Designing a minibinder against a TFIIB-type zinc ribbon protein

The target is a TFIIB-type zinc ribbon-containing protein from the Bacteroidota/Chlorobiota group, possibly just one domain of it. Its binding site includes a long loop from P67 to V79, a patch running from L28 to R36, the strand residue W95, and the basic residues K122 and R127.

Target sequence: MNECKTERNDPYTNNKGTMKRFKDKGELLSHFYDYRIVACPKCSKPVDLQDLKVTCIHCGFNKEFKPVDSWYSLHPITVEIEDFLKISCCGHTLWAMNLEHLDFLERYVESDLRERAPNINKSLASRLPKWIKSKKNRSEILKGISRLRLRLNENNYKSKNTPS

Starting binder, 79 residues: LGGNKIIQFPGPGGDEVPIKVITPEEDLEIFREIAREVAEKVFEERPKVEEVNVYVISEDKSKSREYFFDRDRLEEEVQ

The predicted pose of the binder on its target:
């Protein structure tokens, strides 16, 4: 075993010094719409919002949001619930919808080579803000991502979307 | 009315609003019209919003499009 036991859990770093690649497969933001990690409105701990429902395992808060079902009666009603995965970073807000979106951002930011498939100009990766694409910000962004993961762990986040 | 069902997400602090629309429509040109009208309503009601992302999907999930709107430019389709 020539593997060094490091703190990194990144599967792309498998023999220290290996170049990391990001291949843009045309993912869109809607790819990450399965669930959101939100701050419980009552206790602020991280919980899943899925299928318009929040059931907080920490304090028992329970709410079902109703979609607007008429075009002519559209209200600009923000679902008044805060995303949990957000942090000040590089003078901006670094945010993610859920763990899969956070993993996507991490893979993009940490990569040494960012490859585009032809004709994928409108993907999520291609539309990332310039401050996220800038390699000068890589270290601060990766620290922000690590901080967000730590906040989930410190607050006992349990994903309902992970088997077992 | 068998209208559209609109799900608005709060996003990362108010300047970008992701929205999902489930529609009984099957015509992709109508999807664009739906997305534009949703984005225009958001911009009208929320002065600080700069970007709206609208995902339009048919009820049977066979057709979908994602649209990106900037307040200054209004429309850019994303597949």

All structures and changes in binding described here are computed, and none has been checked by experiment. Each round makes one or more replacements in the binder and compares the variant with the reference, the best design so far.

Round 1. What does P10->E do in the binder's first strand?

Result: Predicted binding is about the same, so the reference stands. The proline rests against target R36, while the glutamate only grazes target R36, T78 and D83. An acid might pair with that arginine, but no salt bridge appears.

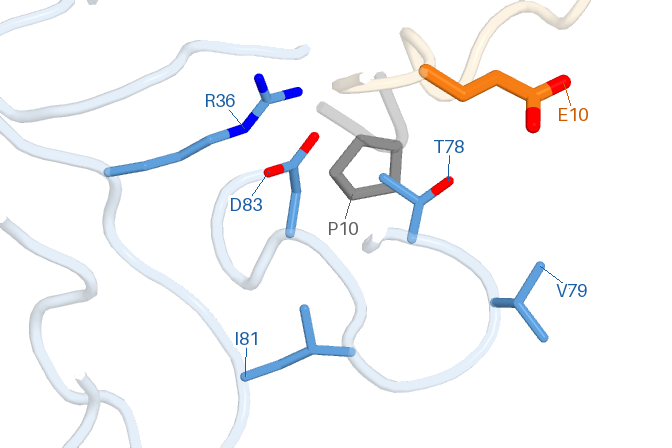
P10->E near target R36, T78 and D83, with the old side chain in gray, the new one in orange and target residues in blue. Here and below, any dashes link polar atoms that lie close in one sampled model; the text goes by what most predictions agree on, which may be fewer bonds.

Round 2. What about Q8->L, in the same strand?

Result: The variant is predicted to bind more tightly and becomes the reference. Glutamine only skims the target's long loop, whereas leucine settles against target T78. Binder E66 also gains packing with target S30. A snugger fit along the loop may explain the gain, though this need not mean that the position requires a nonpolar residue.

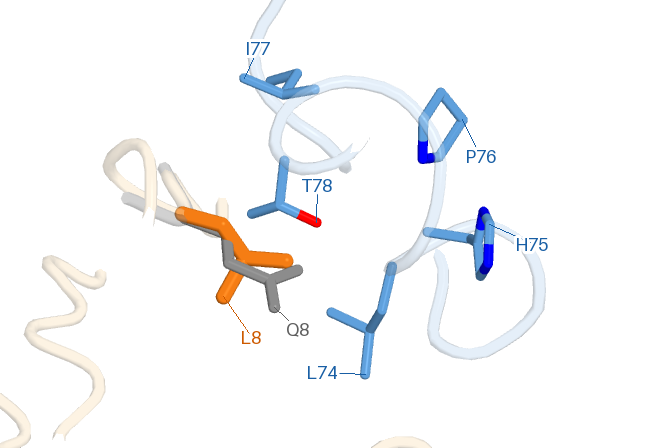
Q8->L beside target P76, I77 and T78.

Round 3. How does I19->L, in the second strand, compare?

Result: It scores level with the reference and is not kept. Both isomers make only glancing contact with target Y33, so there is little interface here to change. The loss of packing between binder E66 and target S30 has no evident cost.

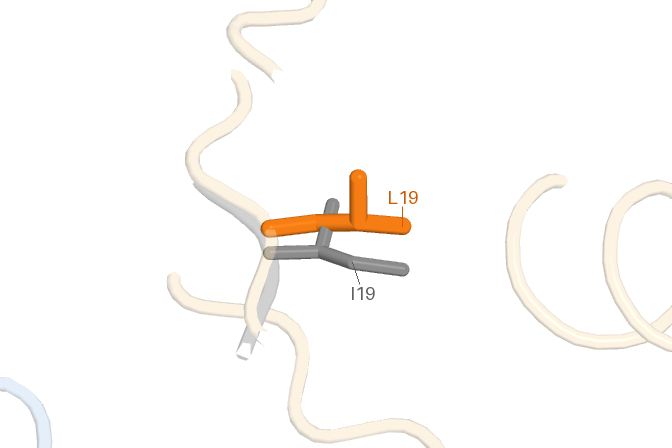
I19->L, with no target residue close enough to be drawn.

Round 4. What happens with V38->I in the first helix and E66->I in the fourth strand?

Result: The pair is predicted to weaken binding greatly and is discarded. The variant cannot be placed reliably on the target. In the reference, V38 touches target W71, and E66 lies against target L28 and S30, hydrogen-bonding to S30 and the backbone of L29 and S30. An isoleucine side chain cannot make such bonds, which makes E66->I the likelier cause, but the two replacements are not separated.

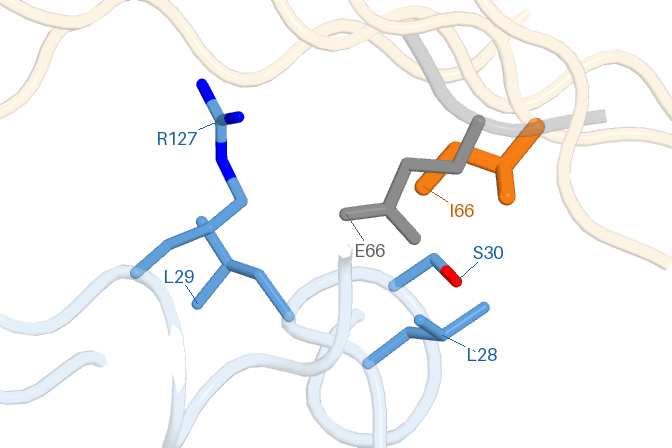
E66->I among target L28, L29, S30 and R127.

Round 5. What happens with V38->L in the first helix and F68->Y in the fourth strand?

Result: The predicted effect is positive, and both enter the reference. L38 only brushes target W71 and L74, where valine sat against W71. Y68 lies against target R127 just as phenylalanine did, an aromatic ring being a good partner for arginine's flat, charged end. The contacts do not explain the gain or show which replacement supplies it.

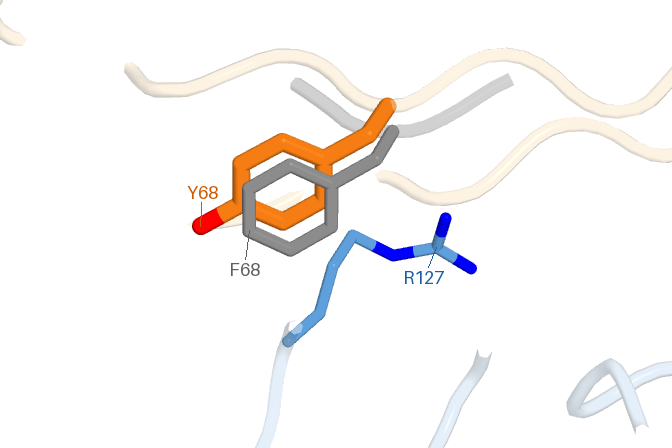
F68->Y next to target R127.

Round 6. What does P18->Q do in the second strand?

Result: It is predicted to strengthen binding and is carried forward. Proline contacts target L29 and Y33. Glutamine keeps L29, reaches target M97 and hydrogen-bonds to target R36. A longer side chain with a polar tip seems to suit this mix of nonpolar surface and charge. Elsewhere, binder I7 and P12 gain contacts with target P67 and D83, respectively, while binder K20 leaves target Y33 and binder R73 approaches the like-charged target K122.

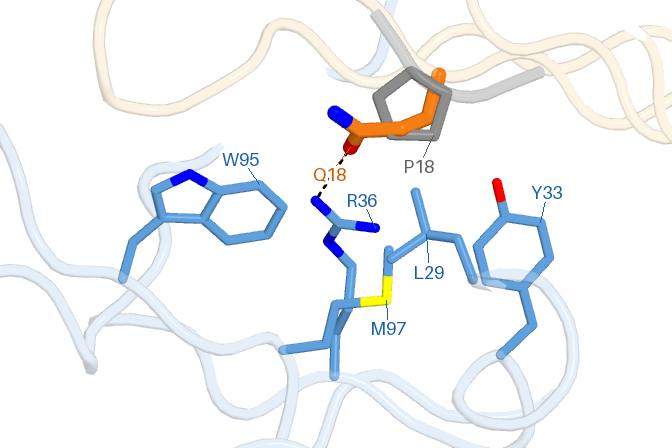
P18->Q among target L29, Y33, R36 and M97.

Round 7. How do I6->R in the first strand, G13->A in the following loop and Y55->F in the third strand fare together?

Result: This variant scores far below the reference and is set aside. R6 keeps the backbone bond to target V68 and adds a bond to the backbone of target S70, but gives up isoleucine's packing with target W71 and I77. Position 13 still just grazes target T93, and F55 retains target S30 and Y33. Lost nonpolar contact at position 6 is a plausible cause, though any of the three could contribute.

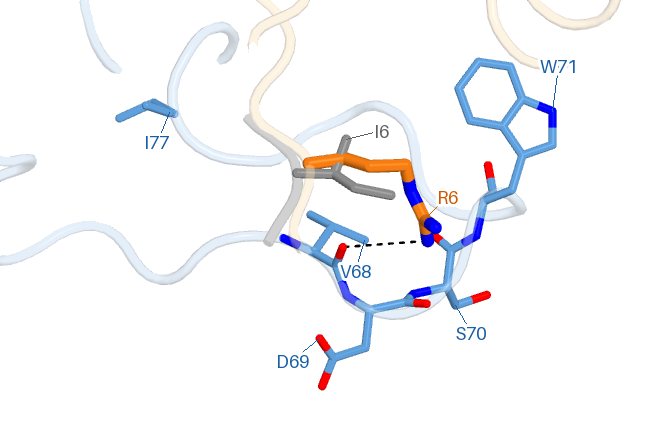
I6->R near target V68, S70, W71 and I77.

Round 8. What about Y55->A on its own?

Result: The design is predicted to bind much more weakly, so the tyrosine stays. Its ring spans target S30 and Y33, while alanine reaches only Y33. Removing the ring probably leaves a gap against this patch, and may also cost the binder's own sheet some support.

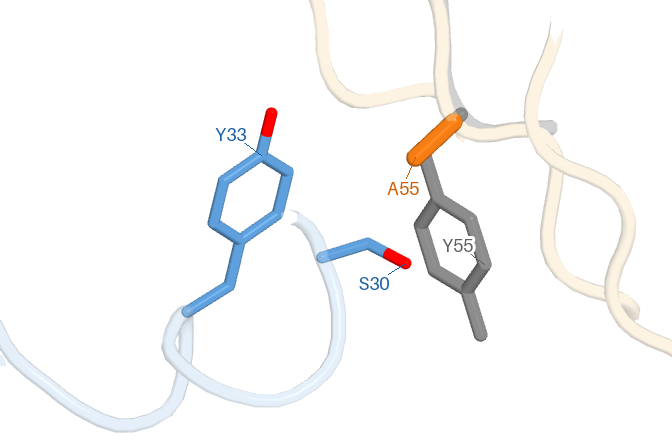
Y55->A facing target S30 and Y33.

Round 9. What comes of I7->K in the first strand, P12->L in the loop and E16->W in the second strand?

Result: The predicted effect is strongly negative, and none is kept. No dependable bound arrangement emerges. In the reference, I7 nestles among target L52, P67 and V79, P12 meets target D83, K86 and W95, and E16 also touches target W95. A charge in that nonpolar pocket, a looser loop or crowding around W95 could each be responsible.

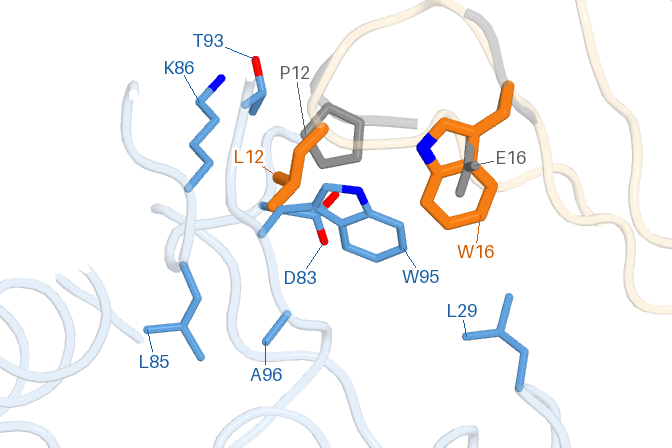
P12->L and E16->W near target D83, K86 and W95, with the variant laid onto the earlier design's pose.

Round 10. What does F9->Q do in the first strand?

Result: It is predicted to bind worse, and the reference is unchanged. Phenylalanine contacts target R36, L49 and V79, while glutamine loses L49. Binder N53 also loses its hydrogen bond to target Y33. A large nonpolar ring probably fills the space between the arginine and the aliphatic residues better than an amide can.

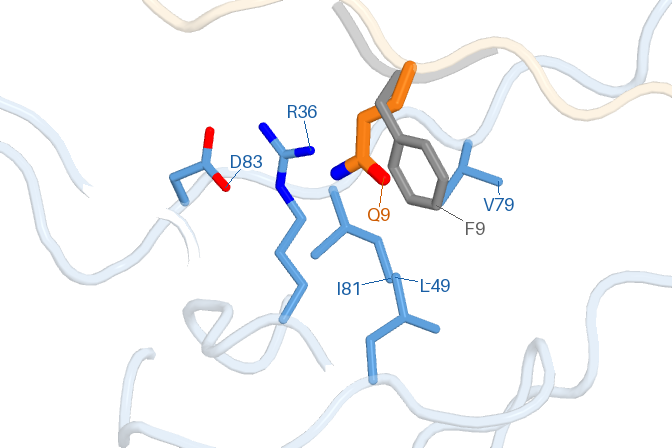
F9->Q among target R36, L49 and V79.

Round 11. How do G11->A in the loop and E37->R and V42->T in the first helix fare together?

Result: The variant scores above the reference and takes its place. Alanine meets target W95, where glycine had no lasting contact. R37 trades glutamate's contact with target W71 for packing against target L74 and a hydrogen bond to the backbone of target Y72. T42 gives up valine's contact with L74. Binder N4 and K41 also gain bonds to the backbone of target S70 and S73, respectively. Both the added methyl and the firmer hold on the long loop could help, but neither is tested alone.

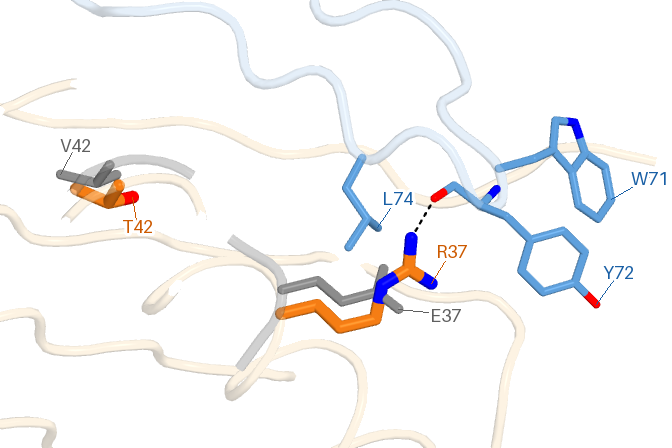
E37->R and V42->T beside target W71, Y72 and L74.

Round 12. What does L8->Q, restoring the starting residue, do in this setting?

Result: Predicted binding hardly moves, and leucine stays. Both residues lie against target P76 and T78 and make backbone bonds with target I77 and V79. Glutamine adds a hydrogen bond to T78, while binder Q18 loses contact with target Y33. Leucine's earlier advantage apparently depends on context: with the backbones paired, either side chain serves.

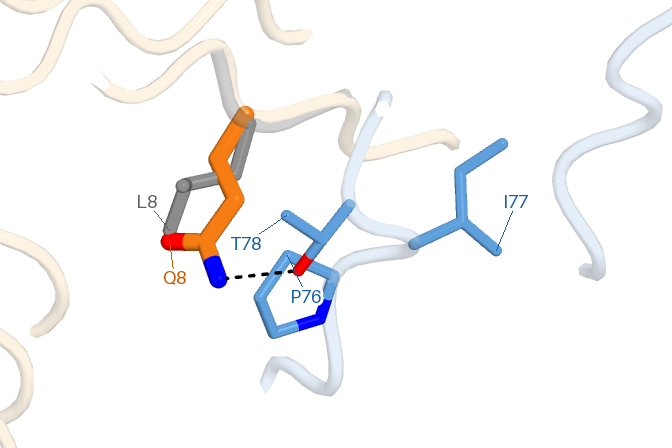
L8->Q beside target P76, I77 and T78.

Round 13. How does E77->M, in the fifth strand, compare?

Result: The predicted effect is neutral, so it is not adopted. Methionine swaps a backbone hydrogen bond with target K122 for packing against target L28 and R127. Binder V78 loses its contacts with target L28 and K122, while binder Q79 picks up L28. The tail seems to rearrange without a net gain.

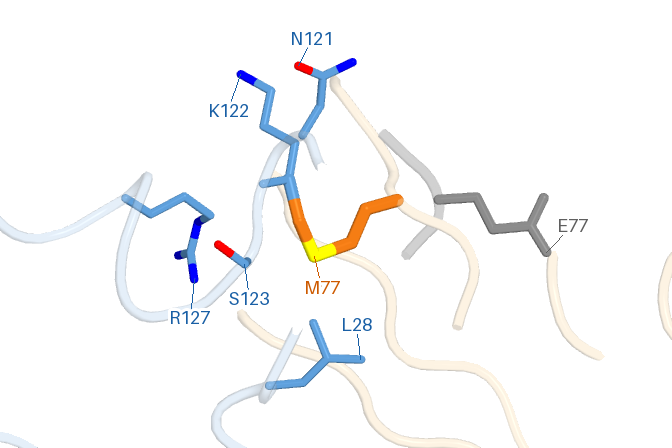
E77->M near target L28, K122 and R127.

Round 14. What comes of L8->R in the first strand and N53->H in the third?

Result: The pair is predicted to weaken binding and is dropped. R8 keeps the backbone pairing and hydrogen-bonds to target T78, but no longer nestles against it. H53 keeps target L29 and adds packing and a hydrogen bond with target Y33. Elsewhere, binder E76 gains a salt bridge with target R127, but binder N4 loses its bonds to target S70 and binder Q18 leaves target L29. Those losses may outweigh the gains, though neither replacement can be singled out.

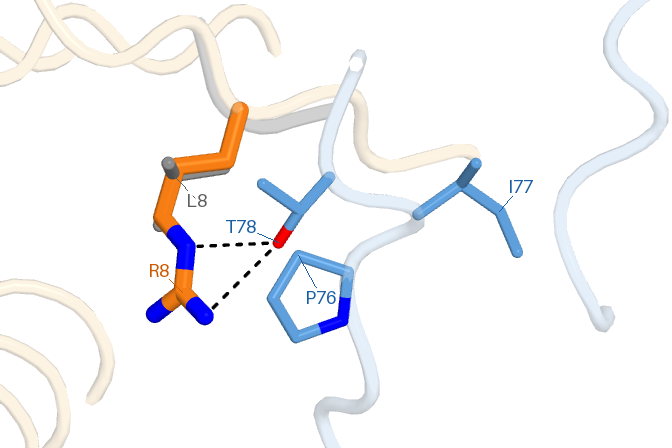
L8->R beside target P76, I77 and T78.

Round 15. What about E77->L in the fifth strand?

Result: It scores about even with the reference, which keeps its glutamate. Leucine touches target L28, K122 and R127, but the backbone bond to K122 goes, as does binder V78's contact with that lysine. As with methionine, extra nonpolar contact here brings no predicted benefit.

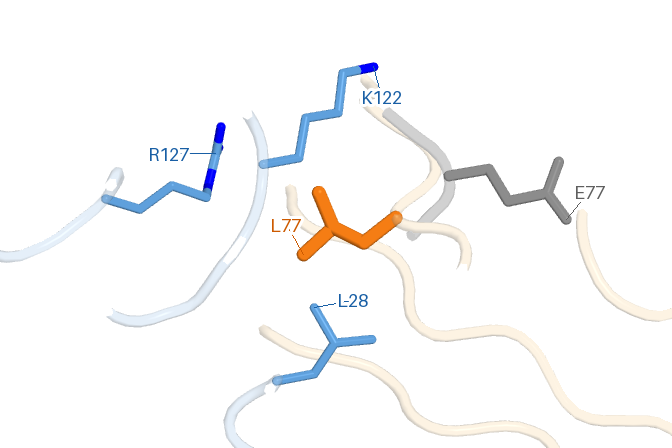
E77->L near target L28, K122 and R127.

Round 16. What does P12->A do in the loop?

Result: The variant is predicted to bind far worse and is not kept. Alanine still meets target K86 and W95 but loses target D83. Contacts also shift at the binder's N-terminus: K5 loses its salt bridge with target D69, and I6 leaves target L74 and bonds to the backbone of target V68. Proline's rigid ring may hold the loop in a shape that positions the whole first strand.

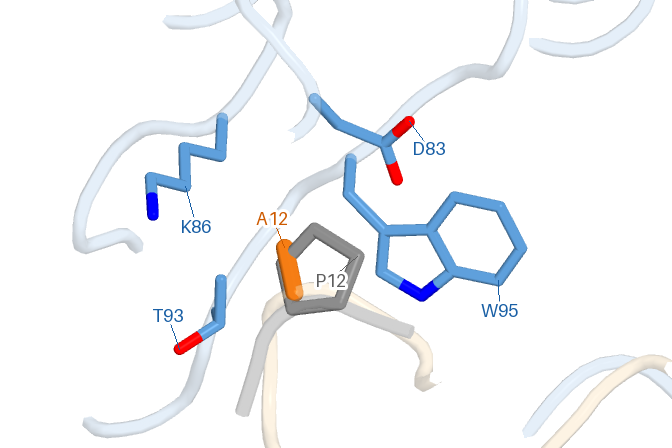
P12->A near target D83, K86 and W95.

Round 17. What does R37->Q do in the first helix?

Result: Predicted binding is essentially unchanged, and arginine stays. Glutamine rests against target W71 instead of L74 and drops the bond to the backbone of target Y72. Binder N4 and K41 also lose the bonds they gained in round 11. These polar contacts therefore seem dispensable, and arginine itself is unlikely to account for that round's gain.

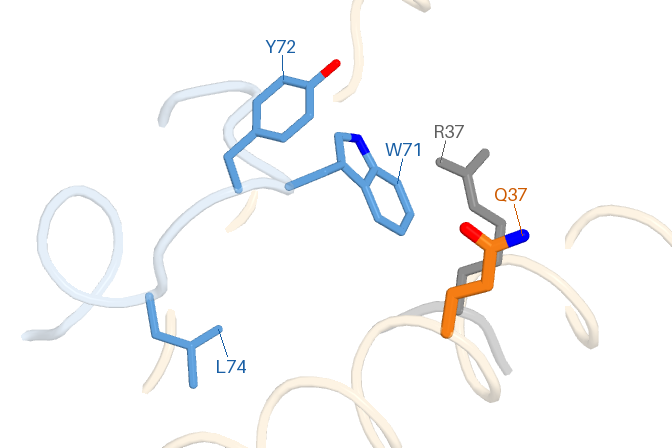
R37->Q beside target W71, Y72 and L74.

The best design overall is the one from round 11, carrying Q8->L, G11->A, P18->Q, E37->R, V38->L, V42->T and F68->Y. It is predicted to bind far better than the starting binder, and its interface is modelled with confidence.

Final sequence: LGGNKIILFPAPGGDEVQIKVITPEEDLEIFREIARRLAEKTFEERPKVEEVNVYVISEDKSKSREYYFDRDRLEEEVQ

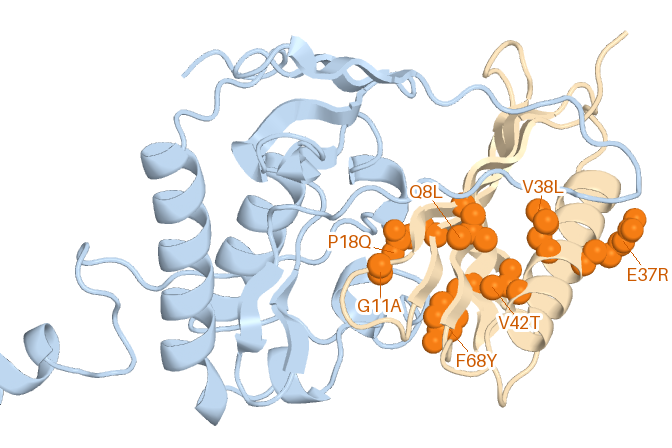
The final complex, with the target in pale blue, the binder in pale orange and the side chains that differ from the start as orange spheres.

So what does this target want? The predictions favor a binder whose first strand pairs, through the backbone of positions 6 and 8, with target I77 and V79. They favor a large nonpolar ring at binder position 9, proline at 12 beside target W95, glutamine at 18 reaching target R36, and an aromatic side chain at 55 across target S30 and Y33. With less certainty, since these changes come in groups, they favor nonpolar residues at 6 and 7, alanine at 11, a hydrogen-bonding glutamate at 66 for target S30, and tyrosine at 68 against target R127.

Binder positions 10, 19, 37 and 77 tolerate the alternatives tried, and position 8 takes leucine or glutamine once the other replacements are in place. The predictions argue against shrinking P12 or Y55 to alanine and against making F9 polar. They also suggest caution with positive charges at positions 6 to 8, since every variant that puts one there scores below its reference, although always alongside other replacements.